Recognition of a Nickel-Responsive Regulator by a Small Helical Binder

The surface covered by this binder is a mixed one. Much of it is the exposed side of a helix, where leucine and methionine sit among histidines and acidic residues. Beside the helix lie strand residues, some greasy and some polar, and a short loop rich in histidine. A partner must therefore satisfy both oil and charge. The target is a putative nickel-responsive regulator from Bacteria, and the chain shown may be only one domain of it. The binder is a minibinder of 86 residues. Every structure and every outcome described here was computed, not measured, and any of these predictions may be mistaken.

Target sequence: MAEIARFGVSLDKDLLSEFDRKIAEEGYETRSKAVGDLLKEYVIEKEFASGGNVAGAVTILYDHHNRDLLSSLMDIQHDYHDSVISIQHIHLDHDNCLEILAVRGNGNSIKKLYSSLKTMKGVKHTSINITGTK

Starting binder sequence: SSEEEAKMDKKILNKLLKAADYVEKNRDDIIERKKNGNGEKVEKAIDYDLKQAKKYEQKFLEGGGFSDDDLQFIRQYYFDLLKLGS

On the target, the helical part of the site runs from R67 to D82, the strand part includes Y62, I85, I87, H89 and E99, and H64, H65 and V84 lie in loops. The starting binder was modelled as meeting it mainly with its second and third helices. Binder R75 held the center, with a salt bridge to target E99, hydrogen bonds to Y62, Q77 and H89, and packing on L73 and M74. This design was the first reference.

The first trial paired two swaps, L61I and K83N. Binder L61, in helix 2, packed on target R67 and S71, while K83, in helix 3, used its side chain to hydrogen-bond the backbone of H81 and V84. Under L61I with K83N, the predicted affinity moved downward, and the reference was kept. The model settled on no dependable placement, so no new contacts can be read. Asparagine is shorter than lysine and uncharged, which may matter, but the pair cannot be separated here.

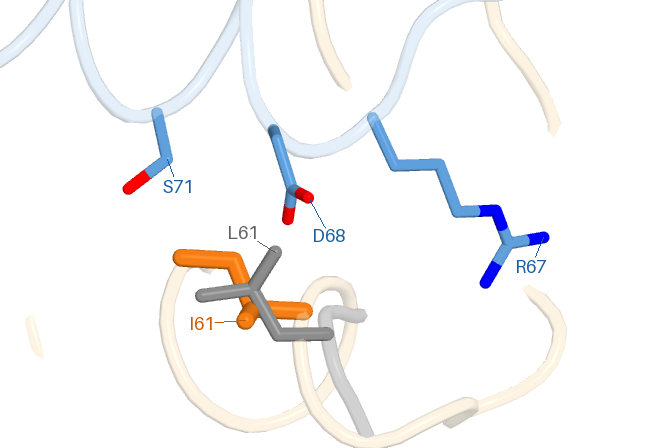
Close-up of L61I, laid onto the earlier design's pose, with the old side chain in gray, the new one in orange and target residues R67, D68 and S71 in blue. Only one of the repeated predictions is pictured each time, with dashes for its possible hydrogen bonds; some don't hold up in repeat predictions, and the text doesn't count them.

The second trial made the swap F66Y in a loop of the binder, where F66 only grazed target R67. Looking at F66Y, the predicted binding verdict was neutral, and the reference stayed as it was. Y66 made no lasting contact with the target either. A side chain that hardly met the surface probably had little to lose or gain from an added hydroxyl.

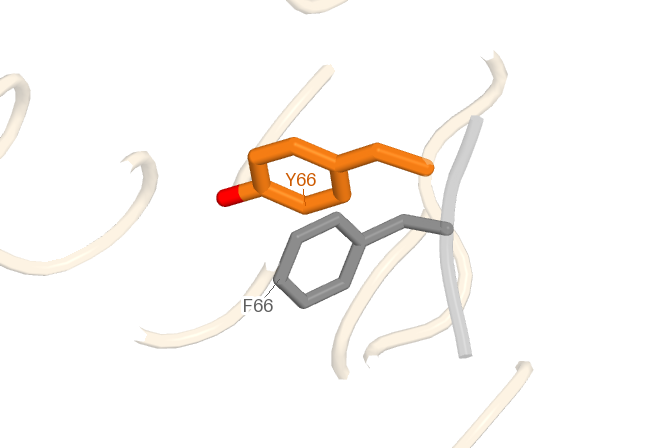
Close-up of F66Y, with no target residue close enough to be drawn.

The third trial tested S86R at the loop end of the binder, where S86 lightly touched target H81 and D82. Regarding the target, the S86R variant was predicted to be as good a binder as the reference, which was retained. R86 packed on H81, and binder Y78 gained a hydrogen bond to H78, while binder R75 lost its hydrogen bond to H89. The gains and the loss may roughly have cancelled.

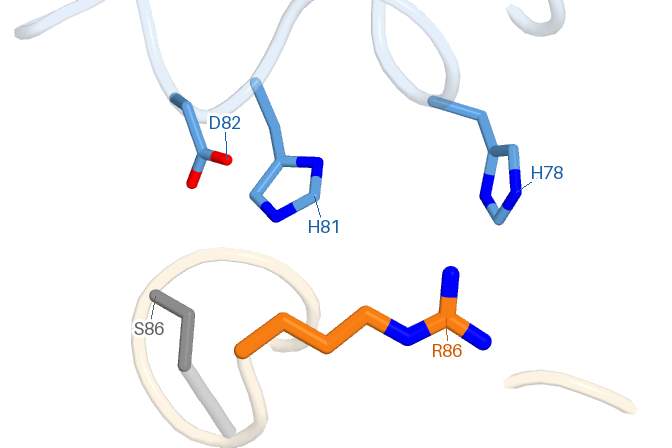
Close-up of S86R beside target residues H78, H81 and D82.

The fourth trial made the swap L61I alone, again replacing a leucine that packed on target R67 and S71. Under L61I, the predicted affinity did not move, and the swap was not carried forward. I61 still packed on S71 but no longer on R67, while binder F66, D68 and Q76 gained contacts with R67, H64 and H89. The two side chains are alike in size and greasiness, which probably explains the tolerance. It also suggests that the loss in the first trial came from K83N, or from the combination, more than from L61I.

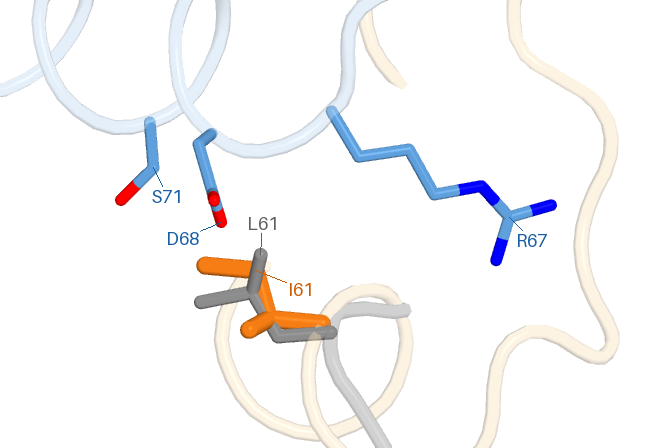
Close-up of L61I with target residues R67, D68 and S71.

The fifth trial made the swap F79I in helix 3. F79 packed on target H81, V84, I85, S86 and I87. Looking at F79I, the predicted binding verdict was unfavorable, and the reference held. The variant had no reliable pose from which to read contacts. Isoleucine is greasy too, but it is smaller and lacks the aromatic ring, so it may have filled this patch less well.

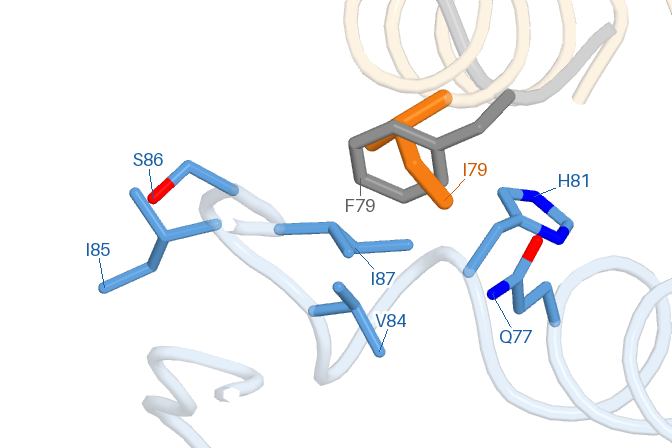
Close-up of F79I with target residues Q77, H81, V84, I85, S86 and I87.

The sixth trial made the swap L82D, near the end of helix 3, where L82 packed on target H78 and H81. Regarding the target, the L82D variant was predicted to be a worse binder than the reference, which stayed in place. Its placement was too uncertain to list contacts. Aspartate is small and charged, and probably could not replace the packing of a leucine.

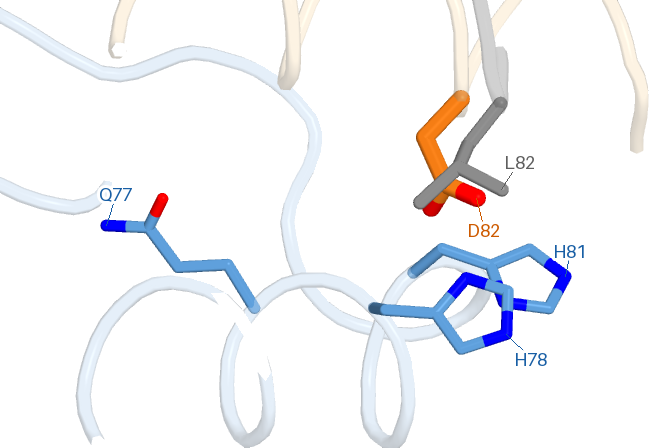
Close-up of L82D with target residues Q77, H78 and H81.

The seventh trial turned to helix 2 with K54H. K54 formed a salt bridge with target D75. Under K54H, the predicted affinity moved downward, and the reference was unchanged. Again the modelled pose could not be trusted in detail. Histidine is mostly uncharged near neutral pH, so it is likely to be a weaker partner for an aspartate.

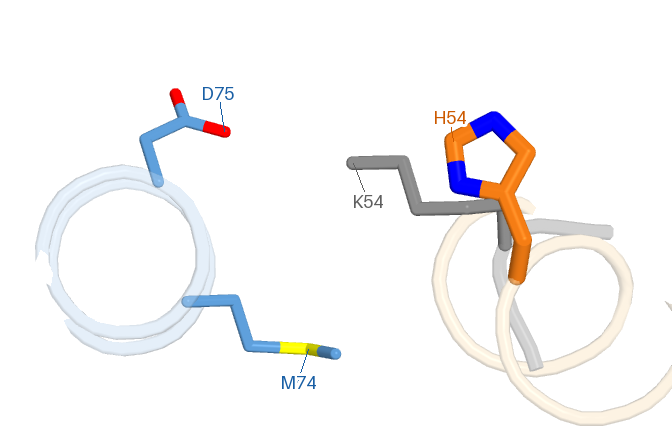
Close-up of K54H with target residues M74 and D75.

The eighth trial joined Q72S and Y78W, both in helix 3. Q72 hydrogen-bonded target Y62, and Y78 packed on M74 and H78. Looking at Q72S with Y78W, the predicted binding verdict was unfavorable, and neither swap was kept. No clear set of contacts emerged. Serine is shorter than glutamine and tryptophan bulkier than tyrosine, so either change could have done harm, and this trial cannot say which.

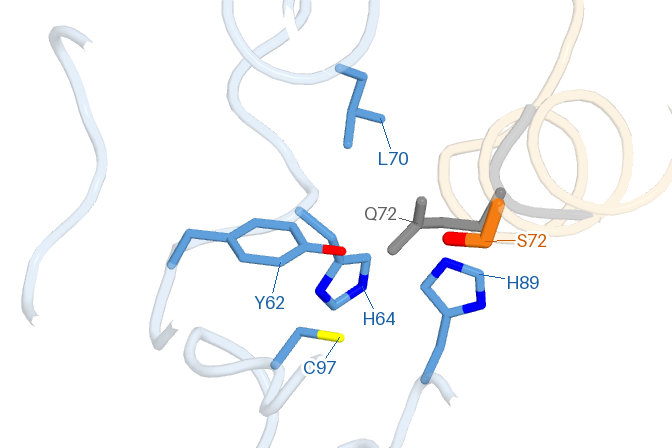
Close-up of Q72S, laid onto the earlier design's pose, with target residues Y62, H64, L70, H89 and C97.

The ninth trial returned to position 54 with K54R, replacing the lysine that paired with target D75. Regarding the target, the K54R variant was predicted to be a better binder than the reference, so it became the new one. R54 kept the salt bridge with D75 and also packed on M74, and binder Y78 gained a hydrogen bond to H78. Arginine keeps the positive charge and is bulkier at its tip, which probably helped it serve both neighbors.

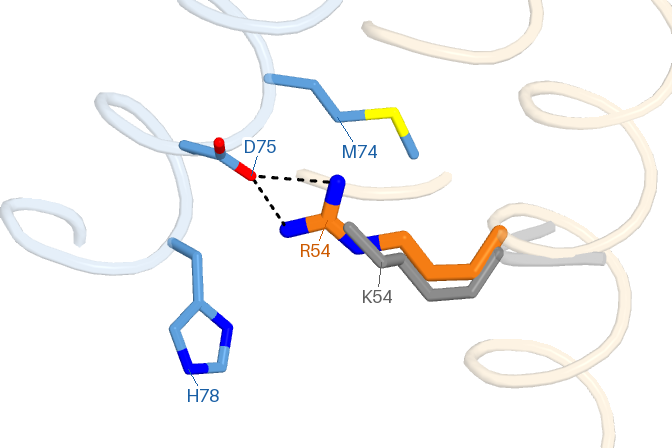
Close-up of K54R with target residues M74, D75 and H78.

The tenth trial made the swap Y78Q in this new reference, where Y78 packed on target M74 and H78 and hydrogen-bonded H78. Under Y78Q, the predicted affinity moved downward, and the reference with R54 remained. No firm pose was found for the variant. Glutamine can hydrogen-bond but has no aromatic ring, so lost packing is a plausible cause.

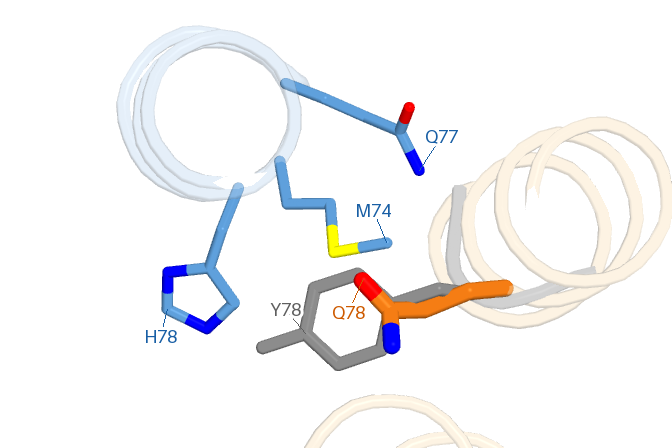
Close-up of Y78Q with target residues M74, Q77 and H78.

The eleventh trial made the swap E5R in helix 1, at a residue with no steady contact to the target. Looking at E5R, the predicted binding verdict was neutral, and E5 was kept. R5 found no steady contact either. Reversing a charge this far from the partner probably changed little at the interface.

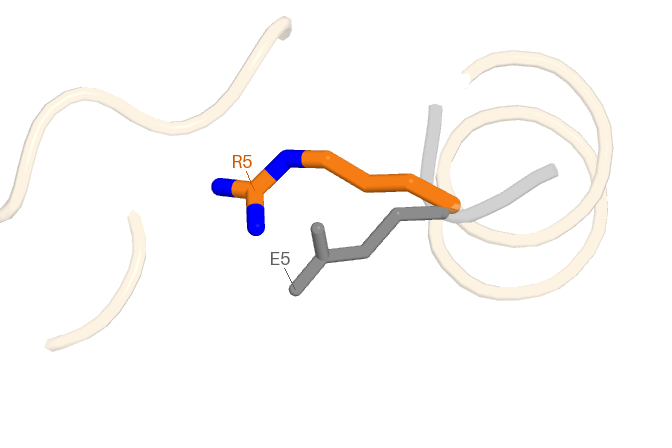
Close-up of E5R, with no target residue close enough to be drawn.

The twelfth trial joined A53K in helix 2 with F79N in helix 3. A53 just brushed target M74, and F79 packed on H81, V84, I85, S86 and I87. Regarding the target, the variant with A53K and F79N was predicted to be a far better binder than the reference, and both swaps were carried forward. K53 made no steady contact, and N79 only skimmed Q77, V84, I85 and S86. Elsewhere, binder M8 now packed on R67 and D68, and binder D9 formed a salt bridge with R67, while R54 lost its contacts with M74 and D75 and E57 its hydrogen bond to S71. The opposite charges of D9 and R67 may have helped, but the contacts do not show which swap brought the gain.

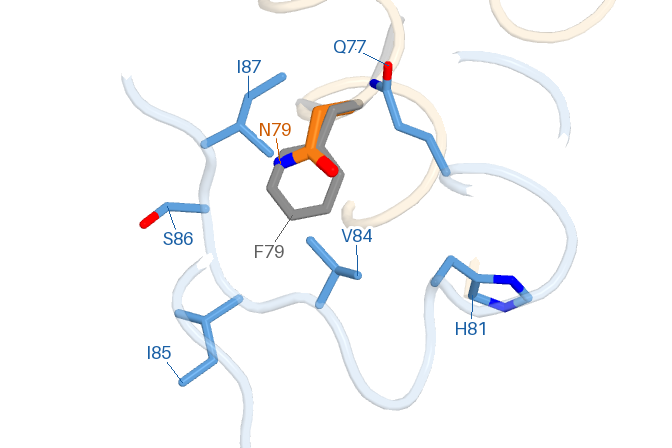
Close-up of F79N with target residues Q77, H81, V84, I85, S86 and I87.

The thirteenth trial made the swap N79F, which put phenylalanine back where N79 had only skimmed the target. Under N79F, the predicted affinity moved upward, and this became the reference. F79 packed on Q77, V84, I85, S86 and I87, although hydrogen bonds from binder Q72 and R75 to H89, and from Q76 to the backbone of I87, were lost. A large aromatic side chain probably suits this greasy patch better than a small polar one. The new reference differed from that of the tenth trial only by A53K, so the two steps together assign the predicted gain over that design to K53, even though K53 itself touched nothing steadily.

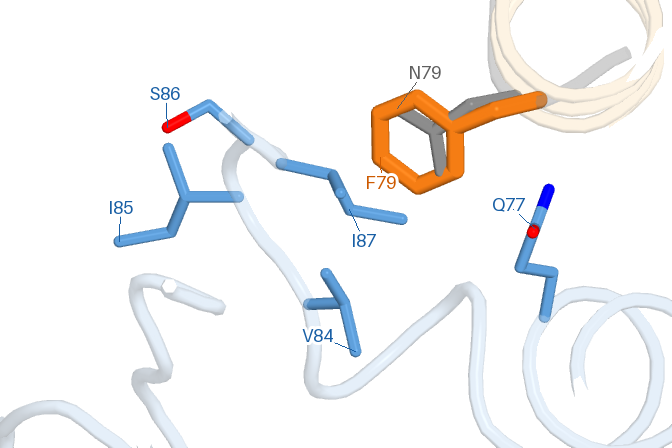
Close-up of N79F with target residues Q77, V84, I85, S86 and I87.

The fourteenth trial joined E5R and Y78Q. In this reference E5 packed on target R67, and Y78 on M74, Q77 and H78. Looking at E5R with Y78Q, the predicted binding verdict was neutral, and neither was adopted. R5 still packed on R67 despite the like charge. Q78 packed on M74 and used its side chain to hydrogen-bond Q77 and the backbone of M74. Binder D68 gained a salt bridge with R67, and L82 packed on H81. These new polar contacts may have made up for the lost ring.

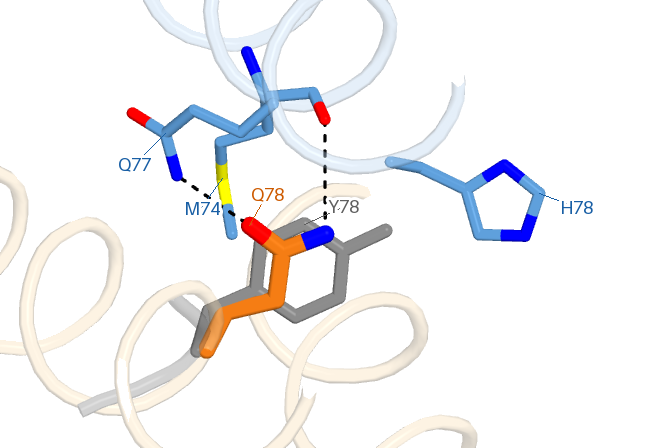
Close-up of Y78Q with target residues M74, Q77 and H78.

The fifteenth trial made the swap Y78Q alone, removing the same tyrosine contacts with M74, Q77 and H78. Regarding the target, the Y78Q variant was predicted to be as good a binder as the reference, which did not change. Q78 made the same hydrogen bonds as before and packed on M74. Binder L82 gained packing on H81, and E5 lost its packing on R67. The same swap had looked harmful in the tenth trial, so its predicted cost seems to depend on how the rest of the binder sits.

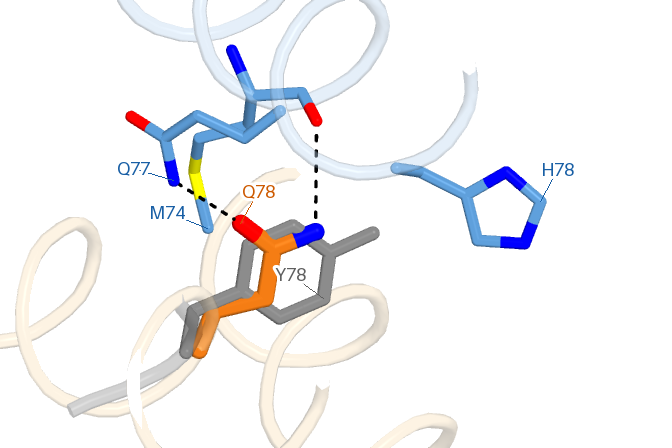
Close-up of Y78Q, made alone, with target residues M74, Q77 and H78.

The sixteenth trial joined E5R with G65T. E5 packed on target R67, while G65, in a loop, had no steady contact. Under E5R with G65T, the predicted affinity did not move, and the reference stood. R5 packed on R67 despite the like charge, T65 stayed clear of the target, and binder D68 gained a salt bridge with R67. That attraction may have offset the repulsion.

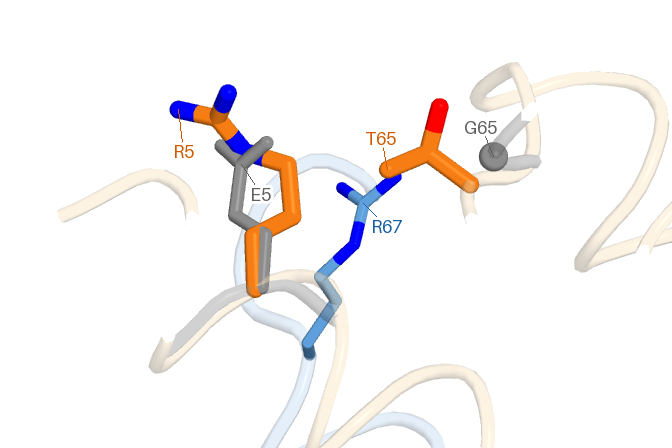
Close-up of E5R and G65T with target residue R67.

The seventeenth trial made the swap R75I in helix 3. R75 formed a salt bridge with target E99, hydrogen-bonded Y62 and Q77, and packed on L70, L73 and M74. Looking at R75I, the predicted binding verdict was strongly unfavorable, and R75 was kept. I75 packed only on L70 and M74, and binder Q72 lost its hydrogen bond to Y62. Isoleucine has no charge or polar group in its side chain to answer E99 and Y62, which probably accounts for much of the loss.

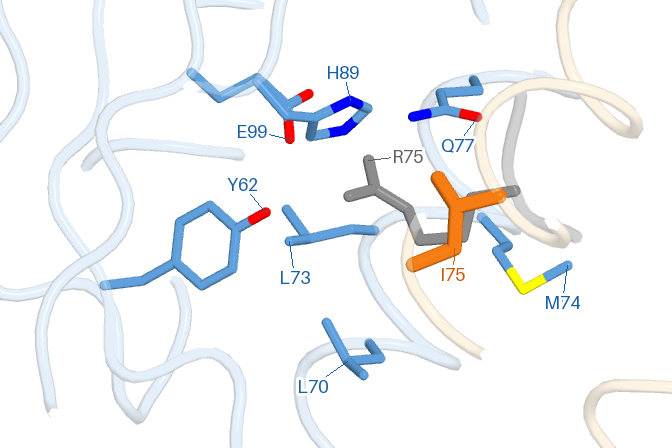
Close-up of R75I with target residues Y62, L70, L73, M74, Q77, H89 and E99.

The eighteenth trial made the swap E5R by itself, where E5 packed on target R67. Regarding the target, the E5R variant was predicted to be as good a binder as the reference, and it was not carried forward. R5 again packed on R67, and binder D68 again gained its salt bridge there. As before, that pairing may balance the like charges.

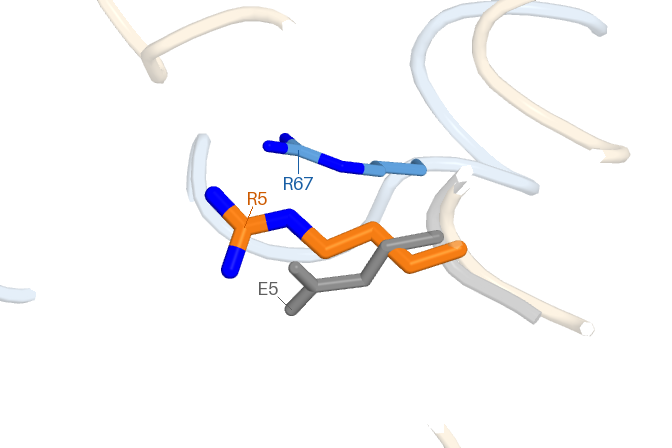
Close-up of E5R, made alone, with target residue R67.

The nineteenth trial made the swap R54K. In this reference R54 had no steady contact with the target. Under R54K, the predicted affinity did not move, and R54 stayed. K54 made no steady contact either. With the D75 salt bridge already gone, the choice between two positively charged side chains probably mattered little.

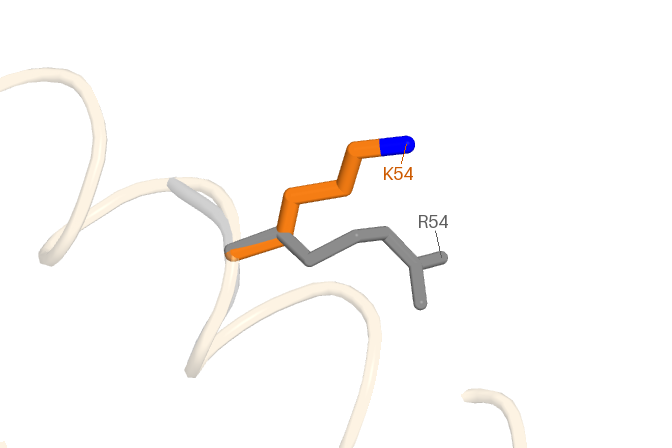
Close-up of R54K, with no target residue close enough to be drawn.

The overall best was thus the reference set in the thirteenth trial, which is the starting design with A53K and K54R. It was predicted to bind far better than the start.

Final binder sequence: SSEEEAKMDKKILNKLLKAADYVEKNRDDIIERKKNGNGEKVEKAIDYDLKQKRKYEQKFLEGGGFSDDDLQFIRQYYFDLLKLGS

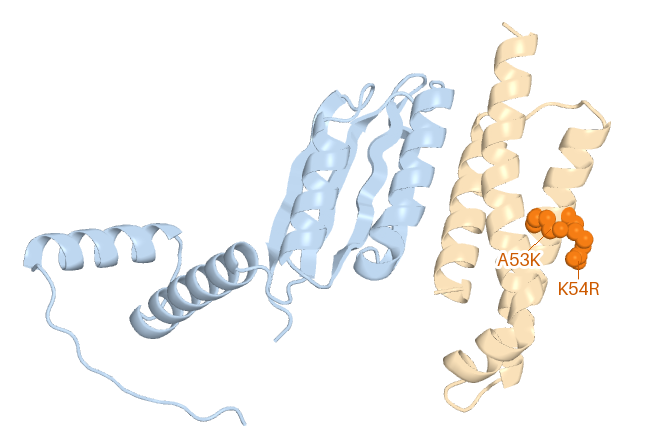
The whole final complex, with the target in pale blue, the binder in pale orange and the side chains that differ from the start as orange spheres.

In the final model, helix 3 carries the heart of the interface and helix 1 has joined it. The predictions most clearly favor arginine at binder position 75, where one side chain meets both the charge of E99 and the greasy L70, L73 and M74. At position 79 they favor phenylalanine against V84, I85 and I87, since isoleucine and asparagine both fared worse in direct comparison. At position 82 they favor a greasy leucine near the histidines over an aspartate. Lysine at position 83, which reaches the backbone of H81 and V84, is probably worth keeping, though its loss was tried only alongside L61I.

Helix 1 supplies further contacts in the final model. M8 packs on R67 and D68, I12 and K15 pack on S71 and M74, D9 pairs with R67, and K15 pairs with D75. None of these four was varied, so their value is inferred from contacts alone.

Other lessons depend on the pose. At position 54, a positive charge was favored while it faced D75, with arginine ahead of lysine and histidine behind, but lysine and arginine were equal once that contact was gone. Tyrosine at 78 was favored over glutamine in one setting and matched by it in another, and tryptophan was tried only with Q72S. Lysine at 53 appears to help for reasons the contacts do not show. Positions 5, 61, 66 and 86 tolerated the single swaps tried.

For a new binder to this surface, the predictions favor a long arginine for E99, a broad aromatic for the V84 to I87 patch, a greasy residue by H78 and H81, and acidic groups near R67. They advise against giving up the central arginine for a purely greasy side chain, shrinking the aromatic, or putting an acid in place of the leucine beside the histidines.